The site on the protein archease posed a mixed chemical problem. Tyrosine rings in its loops lay close to acidic side chains, so a binder had to cover aromatic surface while accommodating charges that are costly to remove from water.

Target sequence: MMPAFETFEHGADVGVRGFGNTLEEAFANGAKAMFSVMVDIERVEAKDTFEIECSSYDLETLFVEWLNRLLTLAGTERVVFSEFRVHIKDYNLKALALGERFDPKRHEPSVEVKGATYSMLKVEKKNHQFMAQCVVDV

Starting minibinder, 92 residues: SRLSLAELDAEFERAERRLEALGVEGEVDIREMEEAIREAGVPDRHKRYFYERFLDWYRELMSGEIDEEEFIEKIEDLGERIERMLAAFAAQ

Co-folded model of the target and the binder:
Amino acid sequence: MMPAFETFEHGADVGVRGFGNTLEEAFANGAKAMFSVMVDIERVEAKDTFEIECSSYDLETLFVEWLNRLLTLAGTERVVFSEFRVHIKDYNLKALALGERFDPKRHEPSVEVKGATYSMLKVEKKNHQFMAQCVVDV
Amino acid sequence: SRLSLAELDAEFERAERRLEALGVEGEVDIREMEEAIREAGVPDRHKRYFYERFLDWYRELMSGEIDEEEFIEKIEDLGERIERMLAAFAAQ
């Protein structure tokens, strides 16, 4: 059984990987992987909604743009996210990121993600399933 | 943990010289590709894309994780992706 997301070691940094039956699910679950590096996402309530959109030149660079836009939004709004609803057409992404104001006492913060990188970057479809991954800088 | 663009450029130059010394060549001219990205005036994130993808595959080649044929295939795919990026940027 394939997990929704997972993380993997990459030197001093961390790899994040999202899976799905759709491209959108894989992108959403890749974002879950990234936030799981920073907080215990099981403790994050998906009660506030934030809109996000971005575009790029191909699906792999779109994934990196997606993650980096989420980091910027989270930092600007002082929130953490636990749920994502993603729509992709061509190389344009629109999404809702759901979460709440960061609470260091409840969310059990771990390590800060400084940015998504192009290292180990891959977006692929195999056997009717999608996977999106890259290394995030911690 | 993230390398600066100057550090990435230095790593690229070392890798390119090593590949030349080993005689690893494909149909895509890596130096010409690097120059095209640099001169296109694209934001730094696109330059990082080129360097980081190239260096990932170079390190896989040097570790034996992929062979020369696989490396050349990945570099030729990178060339195609770079062409798409430059075309999209120019259309703006």
């Amino acid at each position: 059984m394939m997990p929704a997301f997972e993380t993997f070691e990459h030197g001093a940094d961390v790899g994040v990987r999202g899976f799905g039956n759709t491209l959108e699910e894989a992108f959403a679950n890749g974002a879950k992987a990234m936030f799981s590096v920073m907080v215990d996402i099981e403790r994050v309530e998906a009660k506030d909604t934030f809109e996000i959109e971005c575009s790029s030149y191909d699906l792999e660079t779109l994934f990196v743009e997606w993650l980096n836009r989420l980091l910027t939004l989270a930092g600007t709004e002082r929130v953490v996210f636990s749920e994502f609803r993603v729509h992709i057409k061509d190389y344009n992404l629109k999404a809702l990121a759901l979460g709440e104001r960061f609470d260091p006492k409840r969310h059990e913060p771990s390590v800060e993600v400084k940015g998504a990188t192009y290292s180990m970057l891959k977006v692929e479809k195999k056997n009717h399933q999608f996977m999106a991954q890259c290394v995030v800088d911690v | 943990s993230r390398l600066s663009l100057a550090e990435l450029d230095a790593e690229f130059e070392r890798a390119e010289r090593r590949l030349e010394a080993l005689g690893v060549e494909g149909e895509v001219d890596i130096r010409e590709m690097e120059e095209a990205i640099r001169e296109a005036g694209v934001p730094d994130r696109h330059k990082r894309y080129f360097y980081e993808r190239f260096l990932d595959w170079y390190r896989e080649l040097m570790s034996g994780e992929i062979d020369e044929e696989e490396f050349i295939e990945k570099i030729e795919d990178l060339g195609e992706r770079i062409e798409r990026m430059l075309a999209a940027f120019a259309a703006q």

The starting binder faced the site mainly with helices 3 and 4. Its Arg53 and Arg81 paired with target Glu60, and Arg81 also with target Asp58, while other side chains rested against target Tyr57 and Tyr118. Each variant was made from the best design so far, called the template, and every swap was in the binder. All structures and binding effects described here were computed; none was measured.

## Variant 1: p.Arg45Glu

Binding to the target was modelled for the p.Arg45Glu variant, and the result was a gain over the starting design. On helix 3, the arginine had only grazed target Glu65 and Tyr118, and the glutamate grazed Tyr118 alone. The binder shifted, however: its His46 now packed against and hydrogen-bonded to target Tyr118, and its Tyr49 bonded to target Asp58. Binder Arg2 and Glu52 let go of target Thr117 and Tyr118, respectively. The gain probably came from this repositioning, and the variant became the template.

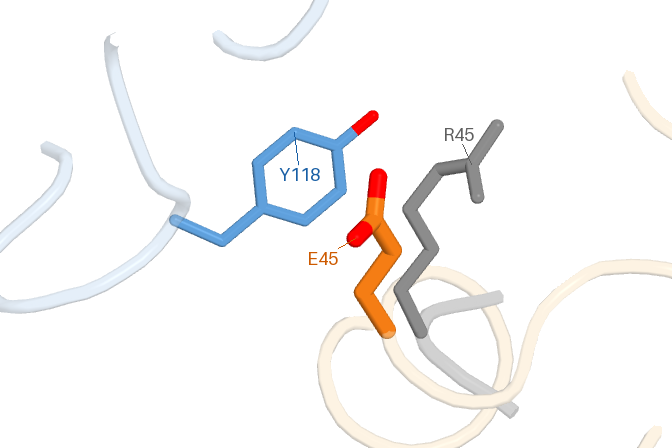
The p.Arg45Glu swap beside target Tyr118, with the old binder laid onto the new pose, the old side chain gray, the new one orange and the target blue. The close-ups each come from a single predicted structure, whose polar contacts are dashed; the text follows the consensus of the predictions, so the two can differ.

## Variant 2: p.Glu34Arg and p.Ala88Phe

With p.Glu34Arg and p.Ala88Phe in place, the binder was predicted to outperform the template. Position 34, on helix 2, had no lasting contact with the target before or after. On helix 4, the template's Ala88 had none either, but Phe88 lay across target Ser55, Ser56 and Tyr57, and binder Phe89 joined it against Tyr57. Added aromatic packing was the likelier cause, although the swaps were not separated. Both were carried forward.

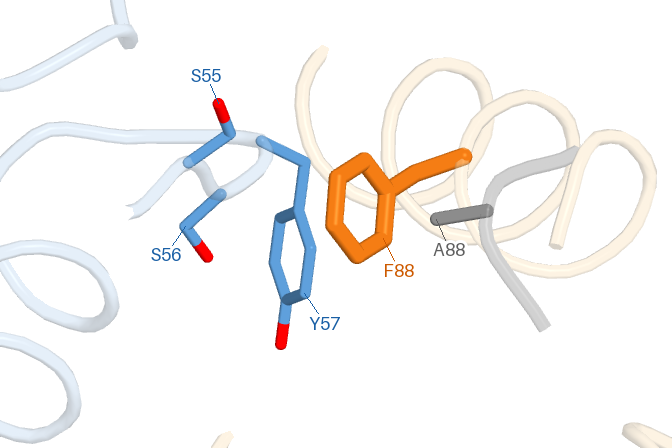
The p.Ala88Phe swap with target Ser55, Ser56 and Tyr57.

## Variant 3: p.His46Met and p.Arg81Tyr

The binder was modified through p.His46Met and p.Arg81Tyr, and its predicted affinity fell far below the template's. Binder His46 had both packed against and hydrogen-bonded to target Tyr57 and Tyr118, while binder Arg81 had formed a salt bridge with target Glu60. The variant could not be placed reliably on the target. Methionine lacks histidine's polar ring and tyrosine lacks arginine's charge, so either swap could have been responsible.

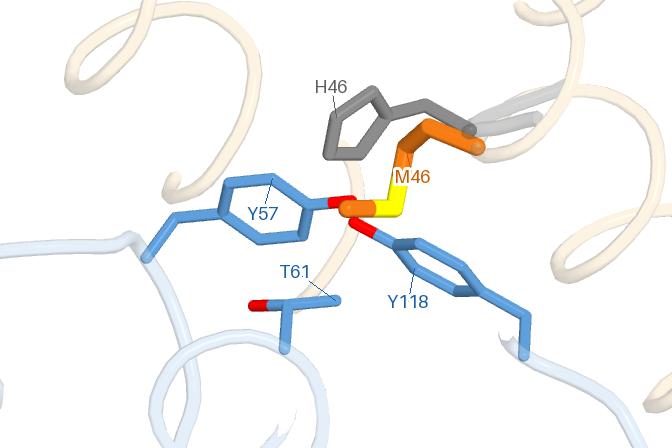
The p.His46Met swap, laid onto the template's pose, with target Tyr57, Thr61 and Tyr118.

## Variant 4: p.Tyr49His

Compared with the template, p.Tyr49His was predicted to leave affinity about the same. On helix 3, histidine retained the tyrosine's hydrogen bond to target Asp58 and its packing against target Thr61 and Tyr118, but gave up target Glu60 and Leu121. Binder Arg81 gained a salt bridge with target Asp58, perhaps offsetting those losses. The swap was not kept.

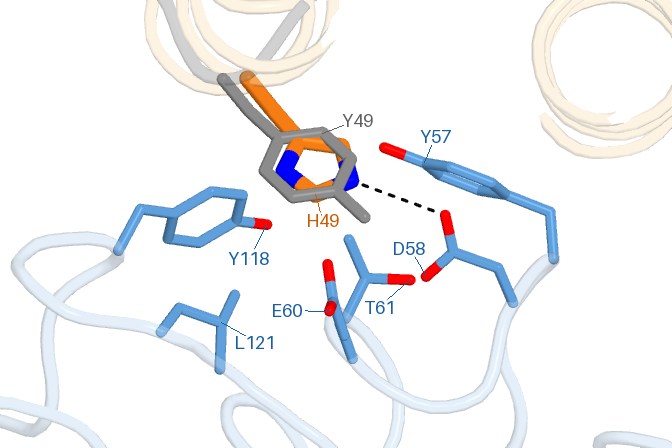
The p.Tyr49His swap among target Asp58, Glu60, Thr61, Tyr118 and Leu121.

## Variant 5: p.Glu45Ile and p.His46Ile

Where p.Glu45Ile and p.His46Ile were made, predicted affinity dropped far below the template's. Binder Glu45 had rested against target Tyr118, and binder His46 had linked that ring to target Tyr57. No dependable bound structure emerged for the variant. Isoleucine's side chain cannot form hydrogen bonds and branches close to the helix backbone, either of which might have mattered, but neither swap was tested alone.

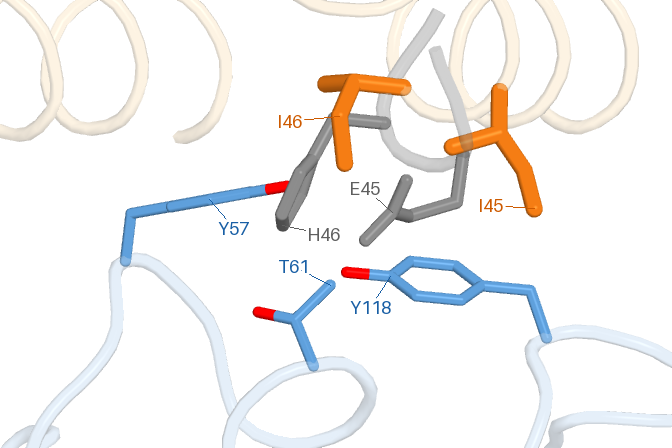
The p.Glu45Ile and p.His46Ile swaps with target Tyr57, Thr61 and Tyr118.

## Variant 6: p.Tyr49Lys

Binding was modelled for the p.Tyr49Lys variant, and the result was near parity with the template. Lysine replaced the hydrogen bond to target Asp58 with a salt bridge and still lay against target Thr61 and Tyr118, though it lost target Glu60 and Leu121. Binder Arg81 also paired with target Asp58. A ring thus seemed dispensable at position 49 if the side chain could both pack and engage the acid. The template was unchanged.

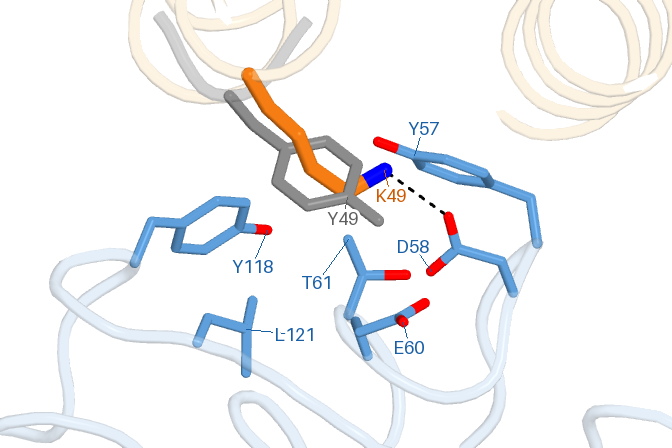
The p.Tyr49Lys swap among target Asp58, Glu60, Thr61, Tyr118 and Leu121.

## Variant 7: p.Arg84Tyr

With p.Arg84Tyr in place, the binder was predicted to underperform the template by a wide margin. From helix 4, Arg84 had hydrogen-bonded to the backbone of target Tyr57 and leaned on target Tyr91. Tyrosine merely brushed both, suggesting that a rigid ring could not reproduce arginine's reach. Packing was also lost between binder Glu45 and target Tyr118, and between binder Tyr49 and target Glu60.

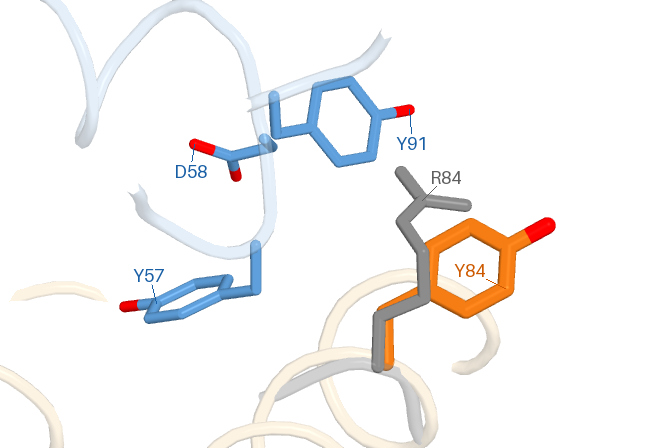
The p.Arg84Tyr swap with target Tyr57, Asp58 and Tyr91.

## Variant 8: p.Arg84Trp

The binder was modified through p.Arg84Trp, and its computed affinity fell steeply from the template's. Tryptophan packed against target Tyr57, Asp58 and Tyr91, and binder Arg81 gained a salt bridge with target Asp58. However, the hydrogen bond to the target backbone disappeared, as did the packing of binder Tyr49 against target Glu60. Surface contact apparently could not replace arginine's directed bond or its charge.

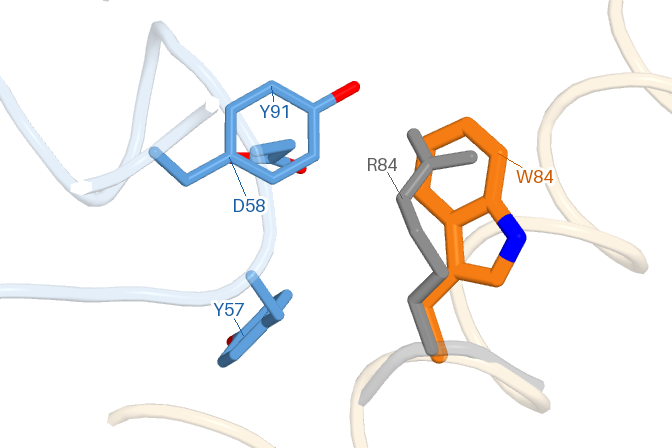
The p.Arg84Trp swap with target Tyr57, Asp58 and Tyr91.

## Variant 9: p.Arg84Val

Compared with the template, p.Arg84Val was predicted to reduce affinity greatly. The variant had no trustworthy bound arrangement, so its contacts could not be read. Short and nonpolar, valine could offer no side-chain bond to the backbone of target Tyr57 and presumably fell short of target Tyr91.

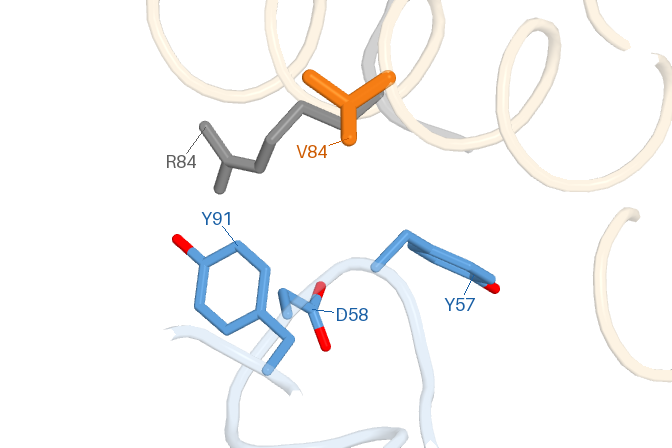
The p.Arg84Val swap with target Tyr57, Asp58 and Tyr91.

## Variant 10: p.Asp44Glu and p.Tyr49His

Where p.Asp44Glu and p.Tyr49His were made, predicted affinity stayed near the template's. Neither acid at position 44, on helix 3, engaged the target consistently. Binder His49 again held target Asp58, Thr61 and Tyr118 while releasing Glu60 and Leu121, and binder Arg81 settled against target Asp58. The resemblance to variant 4 suggested that lengthening the acid mattered little. Neither swap was kept.

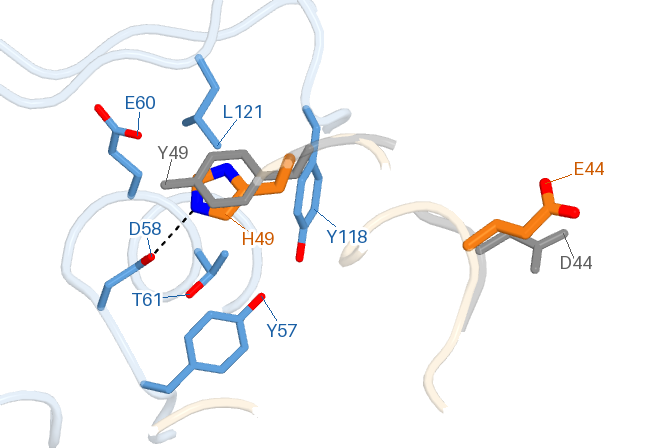
The p.Asp44Glu and p.Tyr49His swaps with target Asp58, Glu60, Thr61 and Tyr118.

## Variant 11: p.Tyr49Phe and p.Phe88Ser

Binding was modelled for the variant carrying p.Tyr49Phe and p.Phe88Ser, and the result was a large loss relative to the template. Without a hydroxyl, binder Phe49 lost the hydrogen bonds to target Asp58 and Glu60 and touched only target Tyr118 and Leu121. Binder Ser88 reached target Tyr57 but no longer Ser55 or Ser56. Binder Glu45 and Phe89 also lost their packing, although binder Arg81 gained a salt bridge with target Asp58. Both helices had lost contacts, so the cost could not be assigned to either swap.

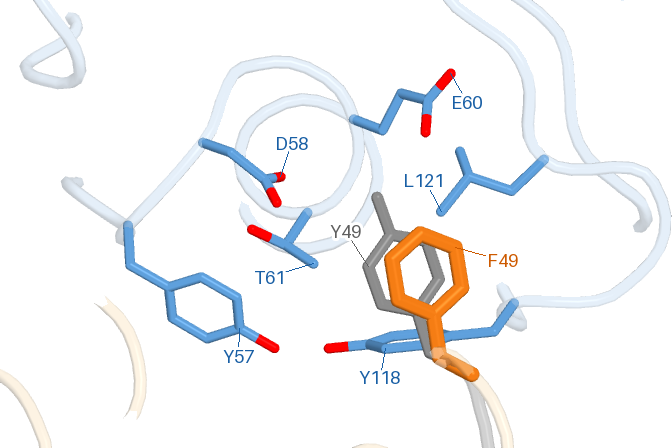
The p.Tyr49Phe swap among target Asp58, Glu60, Thr61, Tyr118 and Leu121.

## Variant 12: p.Glu45Phe and p.Arg84Leu

With p.Glu45Phe and p.Arg84Leu in place, the binder was predicted to underperform the template. Binder Phe45 extended beyond target Tyr118 to Val64 and Thr117, binder Arg48 and Glu52 met target Tyr118, and binder Arg81 paired with target Asp58. Yet binder Leu84 lost the backbone bond and target Tyr91, only skimming target Tyr57. Binder His46 also released target Tyr118, and binder Tyr49 lost its bond to target Asp58. The missing hydrogen bonds may have outweighed the new contacts.

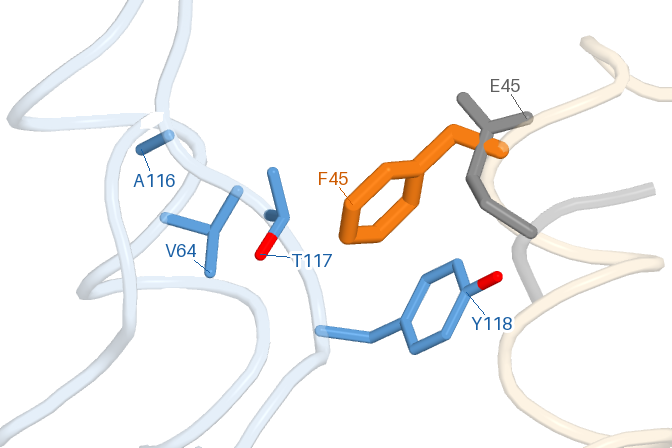
The p.Glu45Phe swap with target Val64, Ala116, Thr117 and Tyr118.

## Variant 13: p.Glu45Leu

The binder was modified through p.Glu45Leu, and its predicted affinity rose above the template's. Leucine lay against target Tyr118 as glutamate had, plausibly covering the ring without the cost of drawing a charge out of water. Binder Arg81 gained a salt bridge with target Asp58, while binder His46 lost its hydrogen bond to target Tyr118. That bridge had also appeared in poorer variants, so it was no sure sign of improvement. This variant became the template.

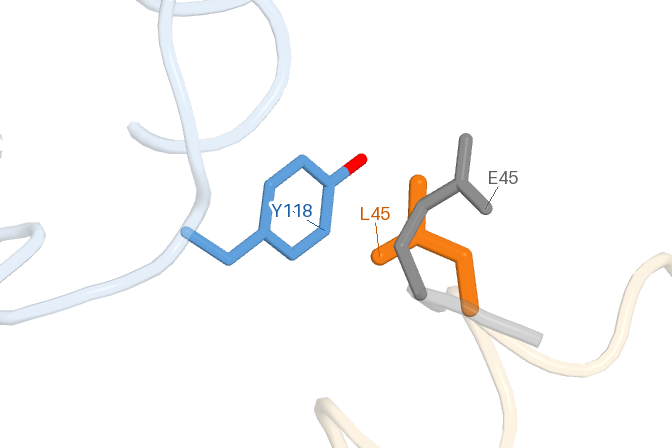
The p.Glu45Leu swap beside target Tyr118.

## Variant 14: p.Tyr49His and p.Phe50Leu

Compared with the template, p.Tyr49His and p.Phe50Leu together were predicted to enhance affinity. Binder His49 kept the hydrogen bond to target Asp58, lost that to Glu60, and packed against target Tyr57, Glu60, Thr61 and Tyr118. Next along helix 3, Leu50 scarcely reached target Tyr57, where phenylalanine had rested, and binder Arg53 lost its bond to the backbone of target Leu121.

These contacts did not readily explain the gain. Histidine alone had been neutral in an earlier template, so Leu50, or its combination with His49 or Leu45, may have mattered. Both swaps were carried forward.

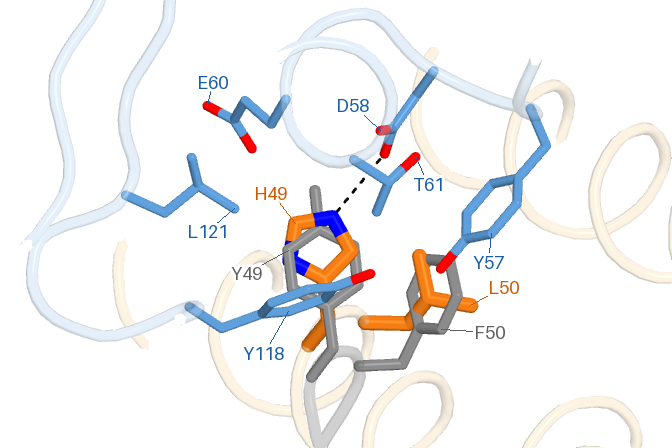
The p.Tyr49His and p.Phe50Leu swaps with target Tyr57, Asp58, Glu60, Thr61 and Tyr118.

## Variant 15: p.Arg84Met

Where p.Arg84Met was made, predicted affinity fell below the template's. Methionine preserved the packing against target Tyr91, but lost the hydrogen bonds that arginine made in this template to that residue and to the backbone of target Tyr57. A long, flexible chain seemed to do only part of arginine's job.

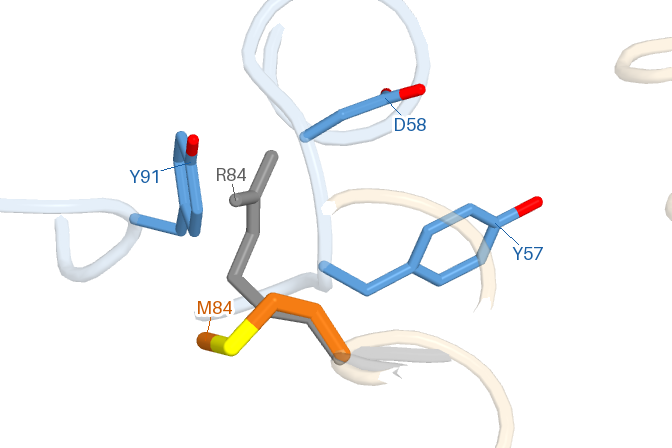
The p.Arg84Met swap with target Tyr57, Asp58 and Tyr91.

## Variant 16: p.His46Trp

Binding was modelled for the p.His46Trp variant, and the result was a severe loss relative to the template. Histidine had packed against and hydrogen-bonded to target Tyr57 and Tyr118, whereas tryptophan yielded no convincing complex. Its larger ring, with only one nitrogen, probably could not bridge those tyrosines in the same way. This lone swap showed the sensitivity at position 46 that variants 3 and 5 had only suggested.

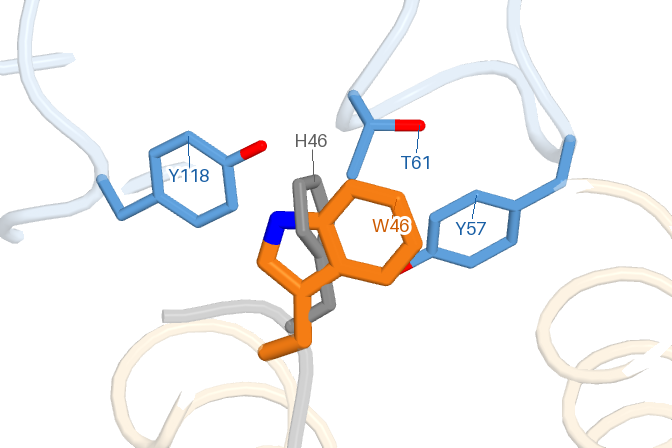
The p.His46Trp swap with target Tyr57, Thr61 and Tyr118.

## Variant 17: p.Leu45Tyr

With p.Leu45Tyr in place, the binder was predicted to fall short of the template. Both side chains lay against target Tyr118, but binder His49 lost its packing with target Tyr57. The bulkier ring may have disturbed the seating of helix 3, although the contacts at position 45 itself offered no explanation.

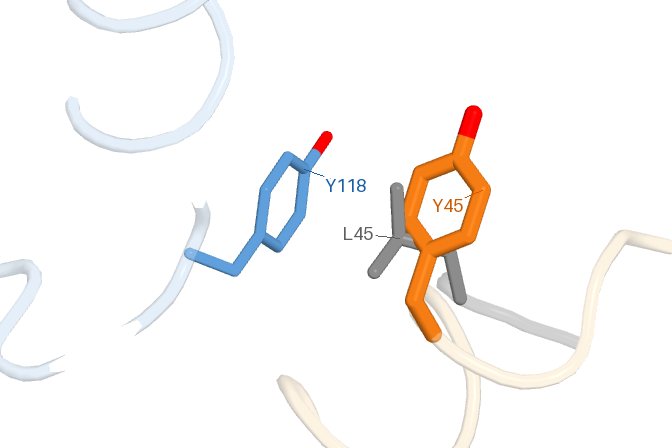
The p.Leu45Tyr swap beside target Tyr118.

## Variant 18: p.Arg84Ala and p.Phe88Arg

The binder was modified through p.Arg84Ala and p.Phe88Arg, and its predicted affinity fell far below the template's. Its position on the target became uncertain. Alanine removed the group that had bonded to target Tyr57 and Tyr91, and arginine replaced the ring that had covered target Ser55, Ser56 and Tyr57. Either loss might have sufficed, and an arginine one helical turn along brought no rescue.

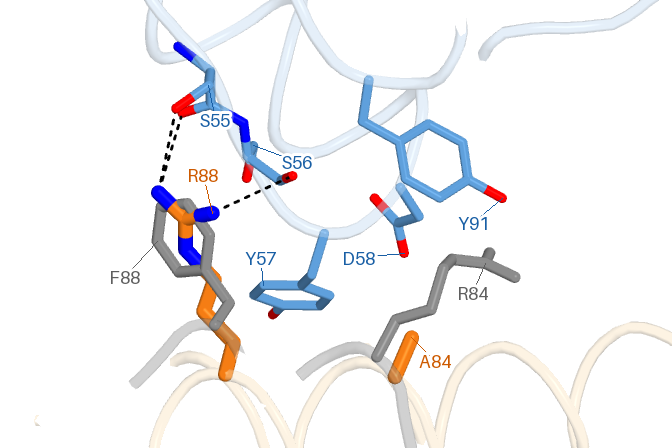
The p.Arg84Ala and p.Phe88Arg swaps with target Ser55, Ser56, Tyr57, Asp58 and Tyr91.

## What the predictions favored

Variant 14 was the best design overall, with a confidently modelled interface and far better predicted binding than the start. It differed from the start by p.Glu34Arg, p.Arg45Leu, p.Tyr49His, p.Phe50Leu and p.Ala88Phe.

Final sequence: SRLSLAELDAEFERAERRLEALGVEGEVDIREMREAIREAGVPDLHKRHLYERFLDWYRELMSGEIDEEEFIEKIEDLGERIERMLAFFAAQ

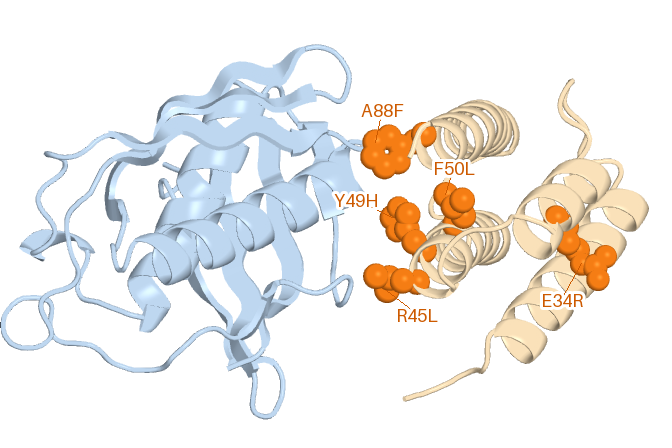
The whole final complex, with the target pale blue, the binder pale orange and the side chains that differ from the start as orange spheres.

On binder helix 3, the predictions favored a moderately sized nonpolar side chain, leucine, at position 45 against target Tyr118, and a compact hydrogen-bonding ring, histidine, at 46 to link target Tyr57 and Tyr118. Position 49 accepted tyrosine, histidine or lysine, each able to pack while engaging target Asp58, and the best design paired His49 with Leu50. Binder Arg53 and Arg81 supplied positive charge to the target's acids, although neither was varied alone.

On helix 4, the predictions favored arginine at 84, reaching target Tyr91 and the backbone of target Tyr57, and phenylalanine at 88, covering the target loop from Ser55 to Tyr57 with support from binder Met85 and Phe89. They disfavored every variant that replaced binder His46 or Arg84, as well as tyrosine in place of Leu45. Variants with serine or arginine at 88 also fared poorly, though each carried another swap. Above all, the predictions argued against giving up well-placed hydrogen bonds for extra bulk against the target's tyrosines.